A nanobody against a putative clostridial signaling protein

The target is a putative signaling protein from unclassified Clostridia, possibly just one domain of it. The binding site spans a short helix and neighboring strands, mixing hydrophobic side chains with charged ones.

Target sequence: MGLLSNLERGLENYIEGIFKNRAKASKKKRSPKKESDFQIPKLVVIAGPHRGETFFLKEGETFIGRIEGAPQEHYIILKDNSVSRRHAKVQFSGGKVSIHDLGSTNGVYINGHRIKSKILEPKDIISLGRTVLIFEVE

Starting nanobody: EVQLVESGGGLVQAGGSLRLSCAASGSISSDNVQRWYRQAPGKQRELVASITSSGSTRYVDSVKGRFTISRDNAENTLYLQMNSLKPEDTAVYYCWDVDYNSGSKAYWGQGTQVTVSS

The two are predicted to dock like this:
Amino acid sequence: MGLLSNLERGLENYIEGIFKNRAKASKKKRSPKKESDFQIPKLVVIAGPHRGETFFLKEGETFIGRIEGAPQEHYIILKDNSVSRRHAKVQFSGGKVSIHDLGSTNGVYINGHRIKSKILEPKDIISLGRTVLIFEVE
Amino acid sequence: EVQLVESGGGLVQAGGSLRLSCAASGSISSDNVQRWYRQAPGKQRELVASITSSGSTRYVDSVKGRFTISRDNAENTLYLQMNSLKPEDTAVYYCWDVDYNSGSKAYWGQGTQVTVSS
């Protein structure tokens, strides 16, 4: 509880700063570019042990957690003790990307709100333990 | 670990053609997306073309009908055939590969210069 409280407080302050910066950036009016037809959904890590890394999502399922998946599974490994072994699943189908909590200890948070599942929107901020990611489409 | 090396760049007259190659070291995943990007001096890197492991291709509007992306799985090589070149195509061209079987991370080549003179 104490360790989680400190982690949550630090993440909350960091997330608040991102929301303020995100709100500032979103005031810029930009039409979708025609290059958007090339976009591959991705998760960009902005906090935690993997900060700076980018993970590209494939059509189908991608598992996210501290350990490898089965050989036929597509998975993202986060070497972060606050991330469960099998923490979340991302499903990319029909142009939609959703994230699902797989019974993780610390939960899945989207824009500061704990969820069981949610369809992701570009710029959504995802917290898995102390790892924070932004969902983007490239 | 994959290393990507581009080749085939050079100086060419407007209206001419070049074929870029991107050779990958190590095993190429059967499950990847490959792209060509370009960056002109003082500009941001921009996407040019994309191809999936299933052979599906896409192009930005400015190169459609002129450029063709292709791959040779037996030789682990990505190609960009560039025809009807224009001075605005002058840039460093980079290959890019995301390997979904190896952590879903992207790899960049070091780039090859293409210069199109008027």
């Amino acid at each position: 509880m104490g360790l989680l409280s400190n982690l949550e407080r630090g993440l909350e302050n960091y997330i608040e700063g991102i929301f303020k910066n995100r709100a500032k950036a979103s005031k810029k009016k930009r039409s979708p570019k025609k290059e958007s037809d090339f976009q591959i959904p991705k998760l960009v890590v902005i906090a935690g042990p993997h900060r700076g890394e980018t993970f590209f999502l494939k059509e189908g399922e991608t598992f996210i957690g501290r350990i490898e998946g089965a050989p036929q599974e597509h998975y993202i490994i986060l070497k972060d003790n606050s991330v469960s072994r099998r923490h979340a699943k991302v499903q990319f189908s029909g142009g939609k990307v959703s994230i699902h909590d797989l019974g993780s200890t610390n939960g899945v948070y989207i824009n500061g709100h704990r969820i069981k599942s949610k369809i992701l929107e570009p710029k959504d901020i995802i917290s898995l333990g102390r790892t924070v990611l932004i969902f983007e489409v490239e | 670990e994959v290393q990507l090396v581009e080749s085939g760049g050079g100086l060419v007259q407007a209206g001419g053609s070049l074929r870029l190659s991107c050779a990958a070291s190590g095993s190429i995943s059967s499950d990847n997306v490959q792209r060509w990007y370009r960056q002109a001096p003082g500009k941001q890197r921009e996407l040019v073309a994309s191809i999936t492991s299933s052979g599906s291709t896409r192009y930005v509007d400015s190169v459609k009908g002129r450029f063709t992306i292709s791959r040779d799985n037996a030789e682990n090589t990505l190609y960009l055939q560039m025809n009807s070149l224009k001075p605005e195509d002058t840039a460093v061209y980079y290959c890019w590969d995301v390997d979904y079987n190896s952590g879903s991370k992207a790899y960049w080549g070091q780039g090859t210069q293409v210069t199109v003179s008027s």

Residues are numbered sequentially along each chain, without an antibody numbering scheme. All structures and effects described here come from computational prediction, and none is measured.

At the start, the binder's CDR3 lies along the target strand carrying Phe55 and Phe56. CDR1 reaches the target's Phe38, Ile40 and Lys58, while CDR2 and the framework gather around Phe38. Each trial mutates the parent, meaning the best design so far, and is compared with it.

The first trial is Ser104Ile, in CDR3, where the serine shares a backbone-to-backbone hydrogen bond with the target's Phe56. Our model suggests that the mutation severely hinders recognition of the target. No reliable binding arrangement emerges. Isoleucine has the same backbone groups as serine, so its branched side chain may be what disturbs the close approach of the chains.

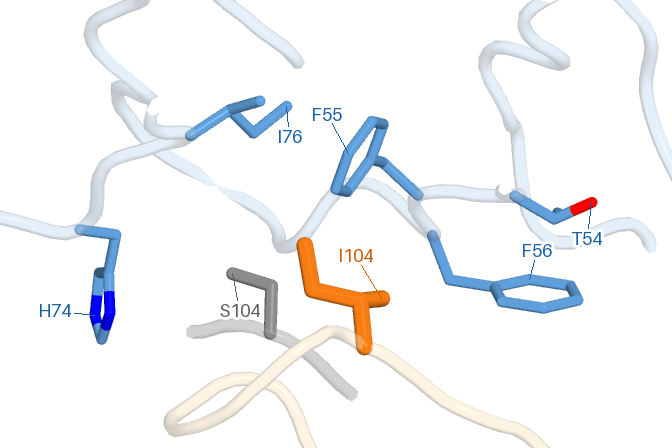
Ser104Ile near the target's Phe55, Phe56 and His74, with the old side chain gray, the new one orange and target residues blue. Here and below, any dashes link polar atoms that lie close in one sampled model; the description keeps to bonds found in a majority of the models.

Trial 2, Lys105Met, changes the next CDR3 residue, which forms a salt bridge with the target's Glu53 and rests against Phe55. The binder is predicted to bind worse, and the model cannot place it with confidence. Methionine resembles the hydrocarbon stem of lysine but lacks its charge, suggesting that the salt bridge matters.

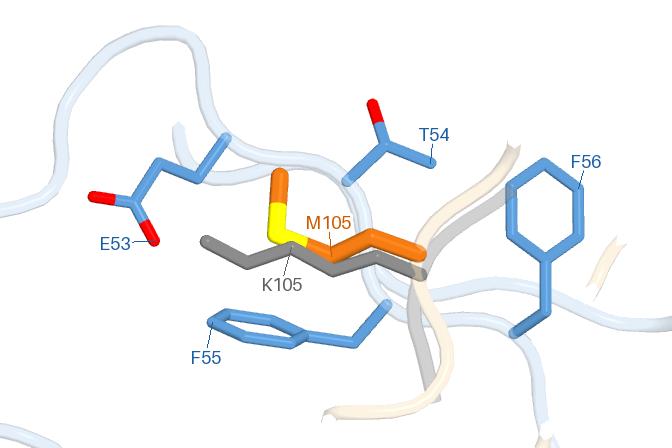
Lys105Met beside the target's Glu53 and Phe55.

Trial 3 is Gly103Asn, at a CDR3 glycine that only grazes the target's Phe55 and Tyr75. This variant is predicted to enhance affinity and becomes the parent. Asn103 hydrogen-bonds to the backbone of the target's Ile77, while the binder's Asp31 gains contact with His74 and its Ser104 with Phe55. A small amide suits exposed backbone groups, and it may help seat the loop.

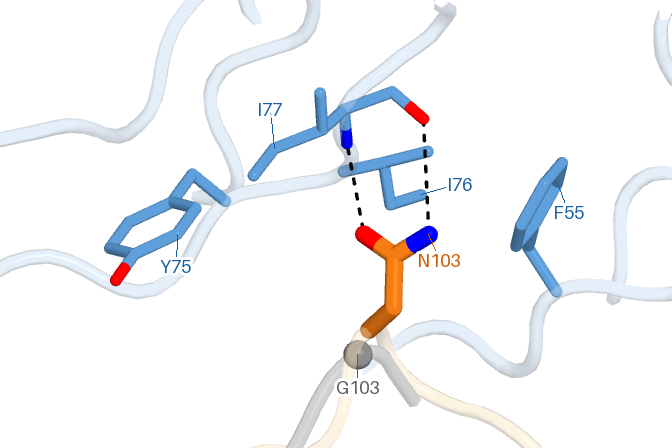
Gly103Asn with the target's Phe55, Tyr75 and Ile77.

Trial 4, Asn103Met, replaces the amide that bonds to the target's Ile77 backbone. In the model, the variant seems to bind less strongly than the parent. Methionine lies against the target's Ile76 and Ile77, but the hydrogen bond is gone, as is the packing of the binder's Asp31 on His74. Hydrophobic contact apparently does not repay those losses.

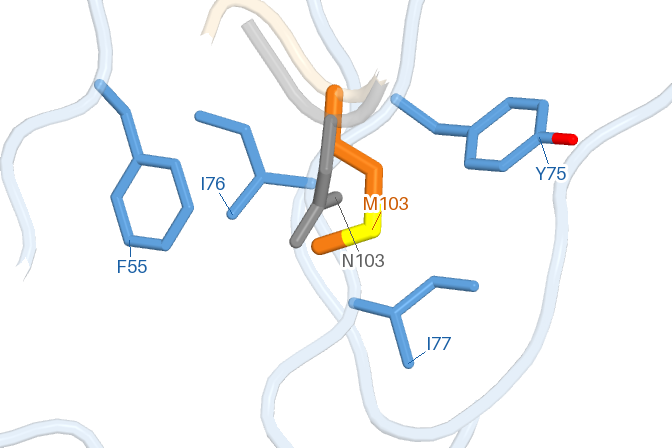
Asn103Met near the target's Ile76 and Ile77.

Trial 5 is Ser104Tyr. In this parent, the serine touches the target's Phe55 and Phe56 and bonds to the Phe56 backbone through both its own backbone and its side chain. With tyrosine, the binder is expected to rank far below the parent. Its placement becomes uncertain, plausibly because a large ring cannot fit where the chains run so close.

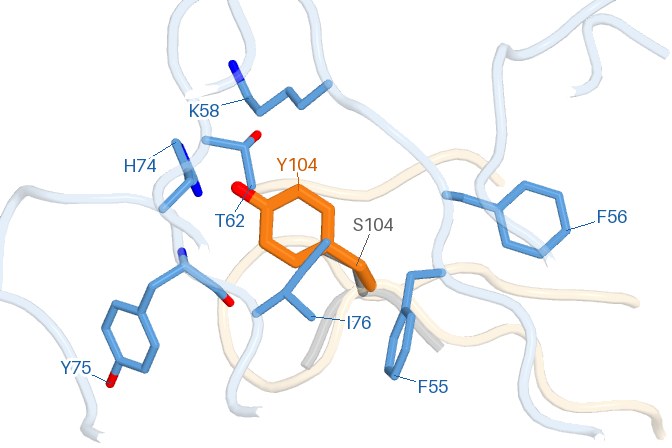
Ser104Tyr laid onto the parent's pose, near the target's Phe55, Phe56 and His74.

Trial 6, Asn103Leu, again exchanges the residue bonded to the target's Ile77 backbone. The model suggests that recognition suffers greatly, and it finds no dependable pose. Like methionine, leucine cannot make the amide's hydrogen bond. Its branched, less adaptable shape might explain the larger penalty.

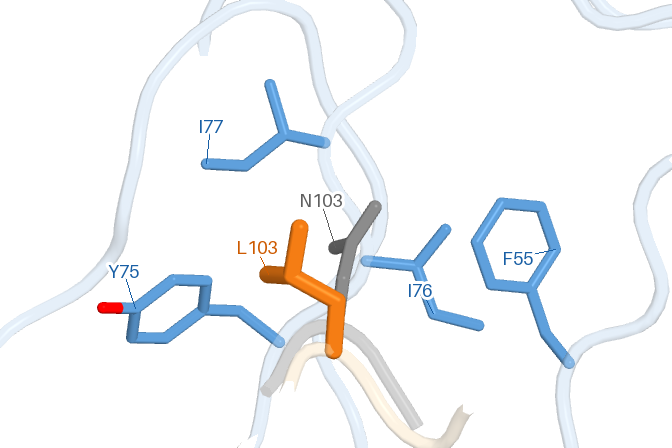
Asn103Leu with the target's Tyr75, Ile76 and Ile77.

Trial 7 is Ser104Asp, at the serine held against the target's Phe55 and Phe56. The prediction is that the binder binds far worse. Asp104 keeps the backbone-to-backbone bond, touches the target's His74 and Ile76, and hydrogen-bonds to His74. However, the serine's side-chain bond disappears, the binder's Asp31 loses His74, and its Arg35 stops packing on Phe38. Extra contacts at one position need not help. With three different replacements all faring badly, this spot probably requires serine's small, neutral hydroxyl.

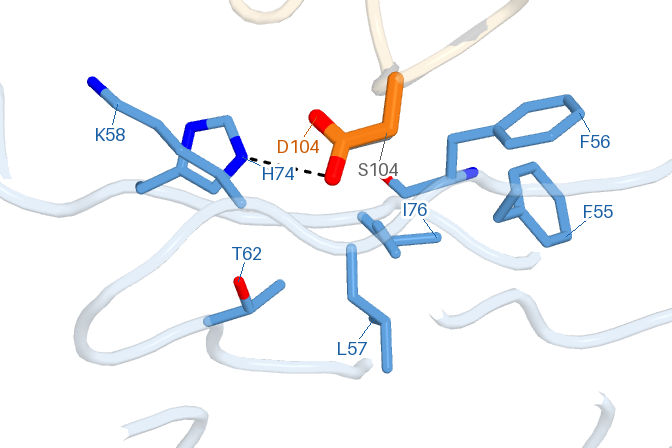
Ser104Asp among the target's Phe55, Phe56, His74 and Ile76.

Trial 8, Tyr100Glu, changes a CDR3 ring that lies across the target's Phe56, Leu57 and Lys58. The variant is predicted to lower affinity sharply, and no trustworthy complex emerges. Glutamate could in principle pair with Lys58, but it likely cannot replace the broad packing surface of a ring.

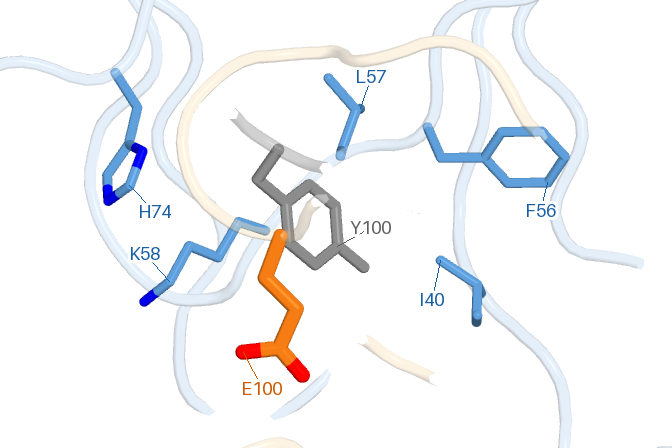
Tyr100Glu laid onto the parent's pose, beside the target's Phe56, Leu57 and Lys58.

Trial 9 is Ala106Gln, at a CDR3 alanine touching the target's Phe56. The modelled variant seems to bind about as strongly as the parent, which is kept. Glutamine still touches Phe56, although the binder's Asp31 no longer packs on His74. There appears to be room here for a longer side chain, but no reward.

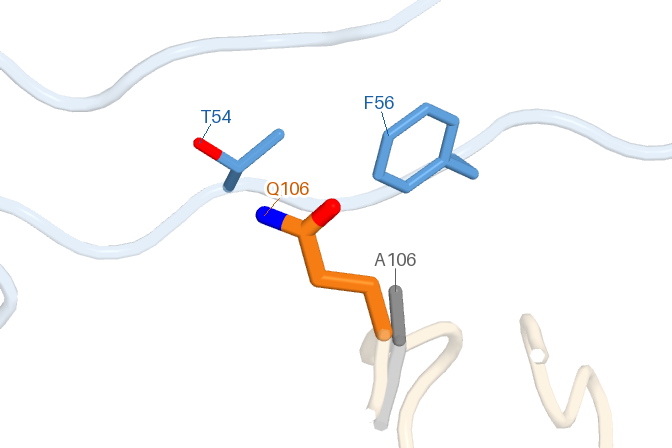
Ala106Gln near the target's Thr54 and Phe56.

Trial 10, Tyr100Pro, returns to the ring covering the target's Phe56, Leu57 and Lys58. With proline, the binder is predicted to fall far below the parent, with no well-defined placement. Proline removes the aromatic surface and also restricts the backbone, and either could unsettle CDR3.

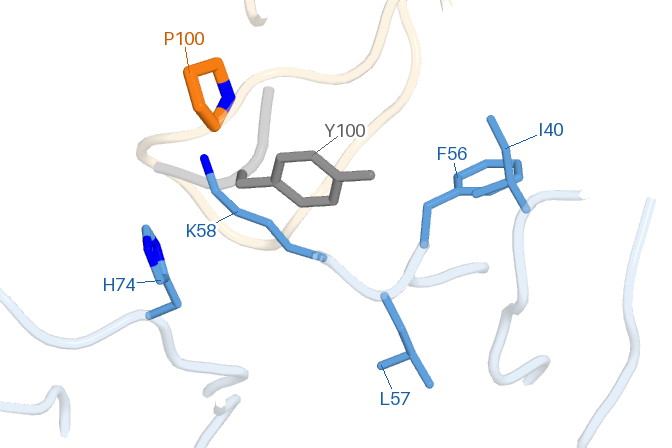
Tyr100Pro with the target's Phe56, Leu57 and Lys58.

Trial 11 is Arg35Ile, in CDR1. The arginine hydrogen-bonds to the backbone of the target's Phe38 and packs against Phe38 and Ile40. Our model suggests a large loss of recognition. Ile35 retains only the Ile40 contact. The binder's Val33 and Trp96 lose Ile40 and its Asp31 loses packing on His74, while framework residues Tyr37 and Leu47 pick up new contacts. Arginine's long reach and hydrogen bond probably keep this side of the interface aligned.

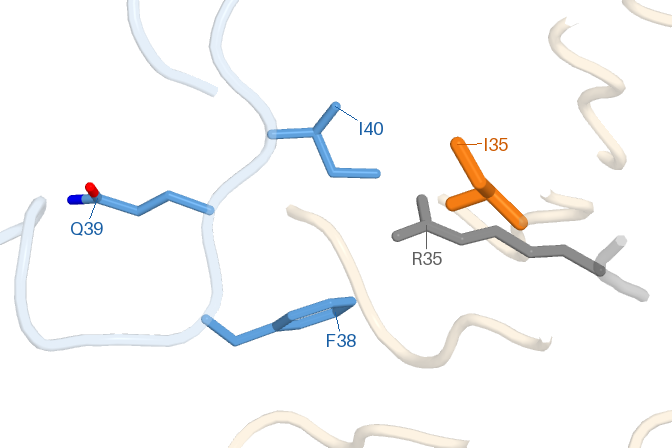
Arg35Ile beside the target's Phe38, Gln39 and Ile40.

Trial 12, Ala106Ser, adds a hydroxyl to the alanine resting on the target's Phe56. The binder is predicted to bind essentially no differently, so the parent stays. The pose shifts, yet serine keeps the Phe56 contact. As with glutamine, that contact seems to be all this position needs.

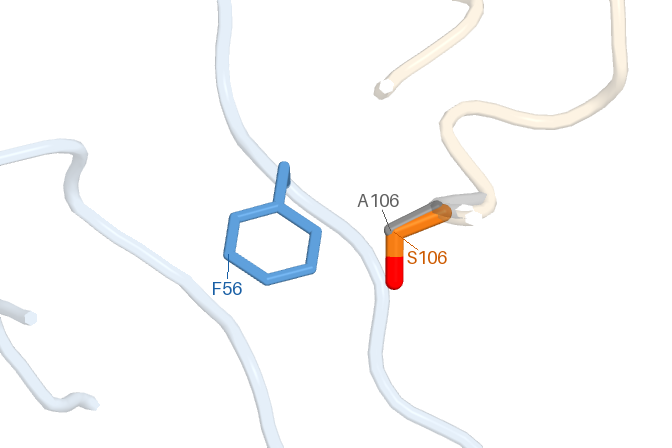
Ala106Ser next to the target's Phe56.

Trial 13 is Tyr100Ile, at the tyrosine spanning the target's Phe56, Leu57 and Lys58. The variant is computed to have much lower affinity, and the model does not settle on a credible pose. Hydrophobicity alone therefore seems insufficient, and the reach or flat shape of tyrosine likely matters.

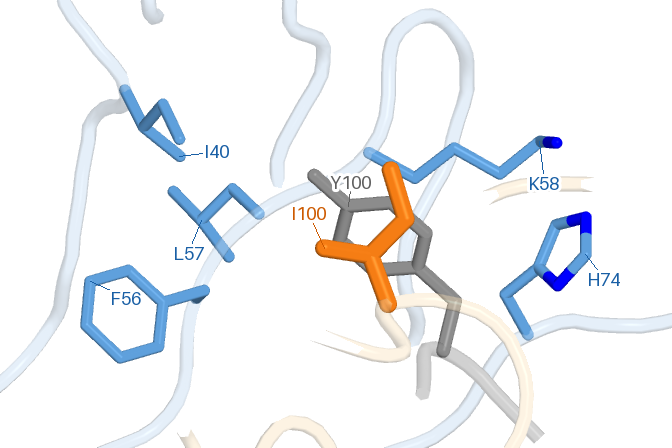
Tyr100Ile near the target's Phe56, Leu57 and Lys58.

Trial 14, Ser56Lys, changes a CDR2 serine that has no consistent contact with the target. In the model, the variant binds more strongly than the parent, and it is carried forward alongside Asn103. Lys56 forms a salt bridge with the target's Asp37 and packs against Phe38, a natural fit for a charged tip on a hydrocarbon stem. The pose also shifts. The binder's Arg35 gains a salt bridge and a hydrogen bond with the target's Glu138, and its Thr52 meets Phe38, while its Asp31 gives up His74 and its packing on Lys58. The benefit may come from this rearrangement as well as from the lysine itself.

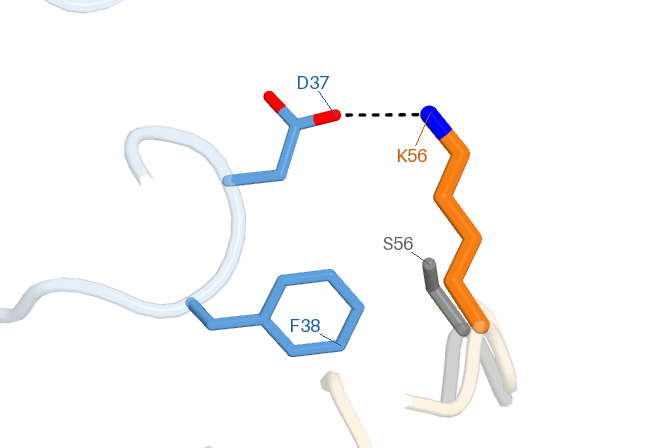
Ser56Lys with the target's Asp37 and Phe38, the earlier binder laid onto the new pose.

Trial 15 is Val33Gln, at a CDR1 valine touching the target's Ile40. With glutamine, the binder is expected to rank above the parent, and it becomes the new parent. Gln33 keeps the Ile40 contact, reaches the target's Phe38 and hydrogen-bonds to its backbone. The longer side chain seems to add a polar anchor without sacrificing packing.

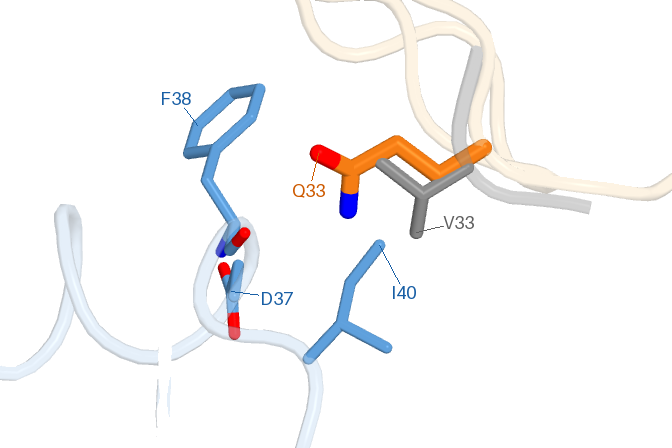
Val33Gln beside the target's Phe38 and Ile40.

Trial 16 is Tyr100Ala. The tyrosine still covers the target's Phe56, Leu57 and Lys58, and its backbone now hydrogen-bonds to His74. The model suggests that recognition is greatly impaired. Alanine touches only Lys58, and the His74 bond is lost. Since acidic, cyclic, branched and small replacements all fare badly, the tyrosine's broad coverage is the likely common factor.

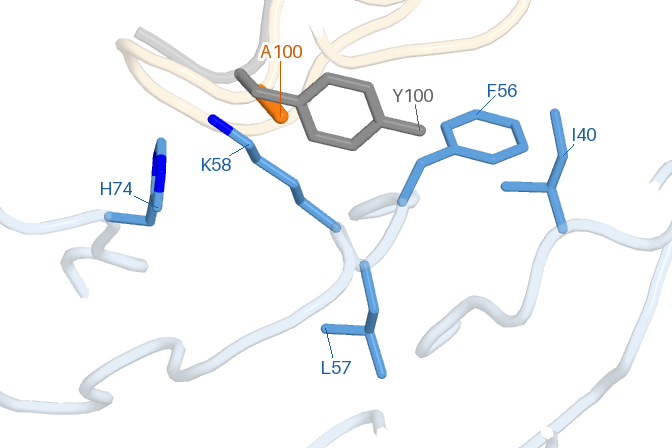
Tyr100Ala with the target's Phe56, Leu57, Lys58 and His74.

Trial 17, Val98Phe, enlarges a CDR3 residue that sits against the target's Phe56. The binder is predicted to bind far worse, and its position on the target becomes uncertain. The binder's Trp96, Tyr100 and Ala106 already surround Phe56 in the parent, so another ring probably overcrowds the space.

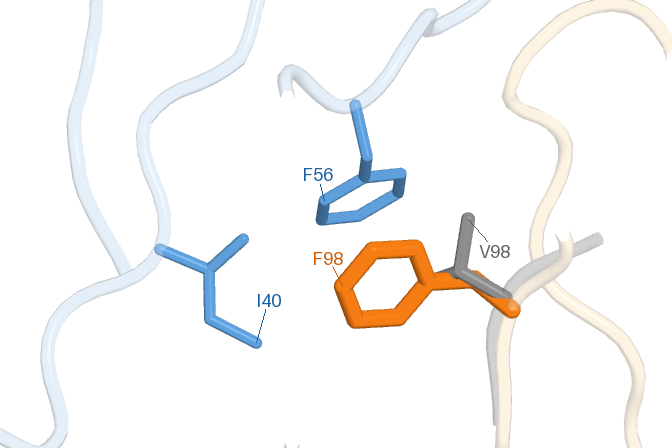
Val98Phe laid onto the parent's pose, near the target's Ile40 and Phe56.

The best design overall is that of trial 15, carrying Val33Gln + Ser56Lys + Gly103Asn. It is predicted to bind far better than the starting nanobody, with a confidently modelled interface.

Final nanobody: EVQLVESGGGLVQAGGSLRLSCAASGSISSDNQQRWYRQAPGKQRELVASITSSGKTRYVDSVKGRFTISRDNAENTLYLQMNSLKPEDTAVYYCWDVDYNSNSKAYWGQGTQVTVSS

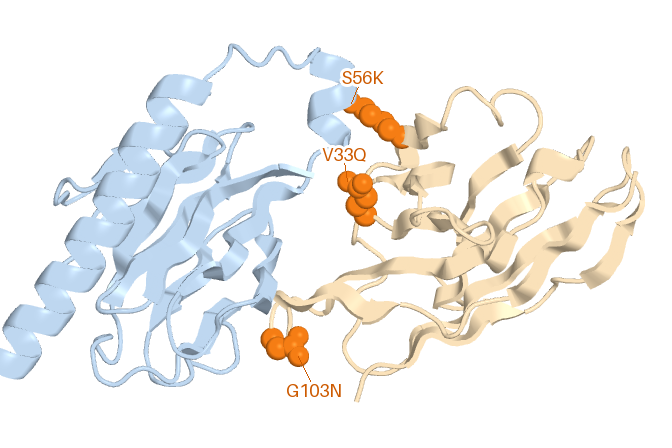
The final complex, with the target pale blue, the binder pale orange and the side chains that differ from the start as orange spheres.

The predictions favor a binder that holds two patches of this target. On the strand around the target's Phe56, they favor a CDR3 with tyrosine at 100 for broad packing, serine at 104 for close backbone pairing, and lysine at 105 to meet Glu53. The binder's Trp96, which was never varied, and its compact Val98 complete the packing, while position 106 accepts alanine, serine or glutamine. Asparagine is the best residue tried at 103, although it is not among the final design's contacts, so its role there is uncertain.

Around the target's Asp37, Phe38 and Ile40, the predictions favor long side chains that pack with their stems and bond with their tips. The binder's Gln33 and Arg35 bond to the Phe38 backbone, Arg35 also pairs with Glu138, and Lys56 pairs with Asp37. The changes to avoid are added bulk at binder positions 98 and 104, an acid at 104, loss of the ring at 100, and hydrophobic replacements for the polar side chains at 35, 103 and 105.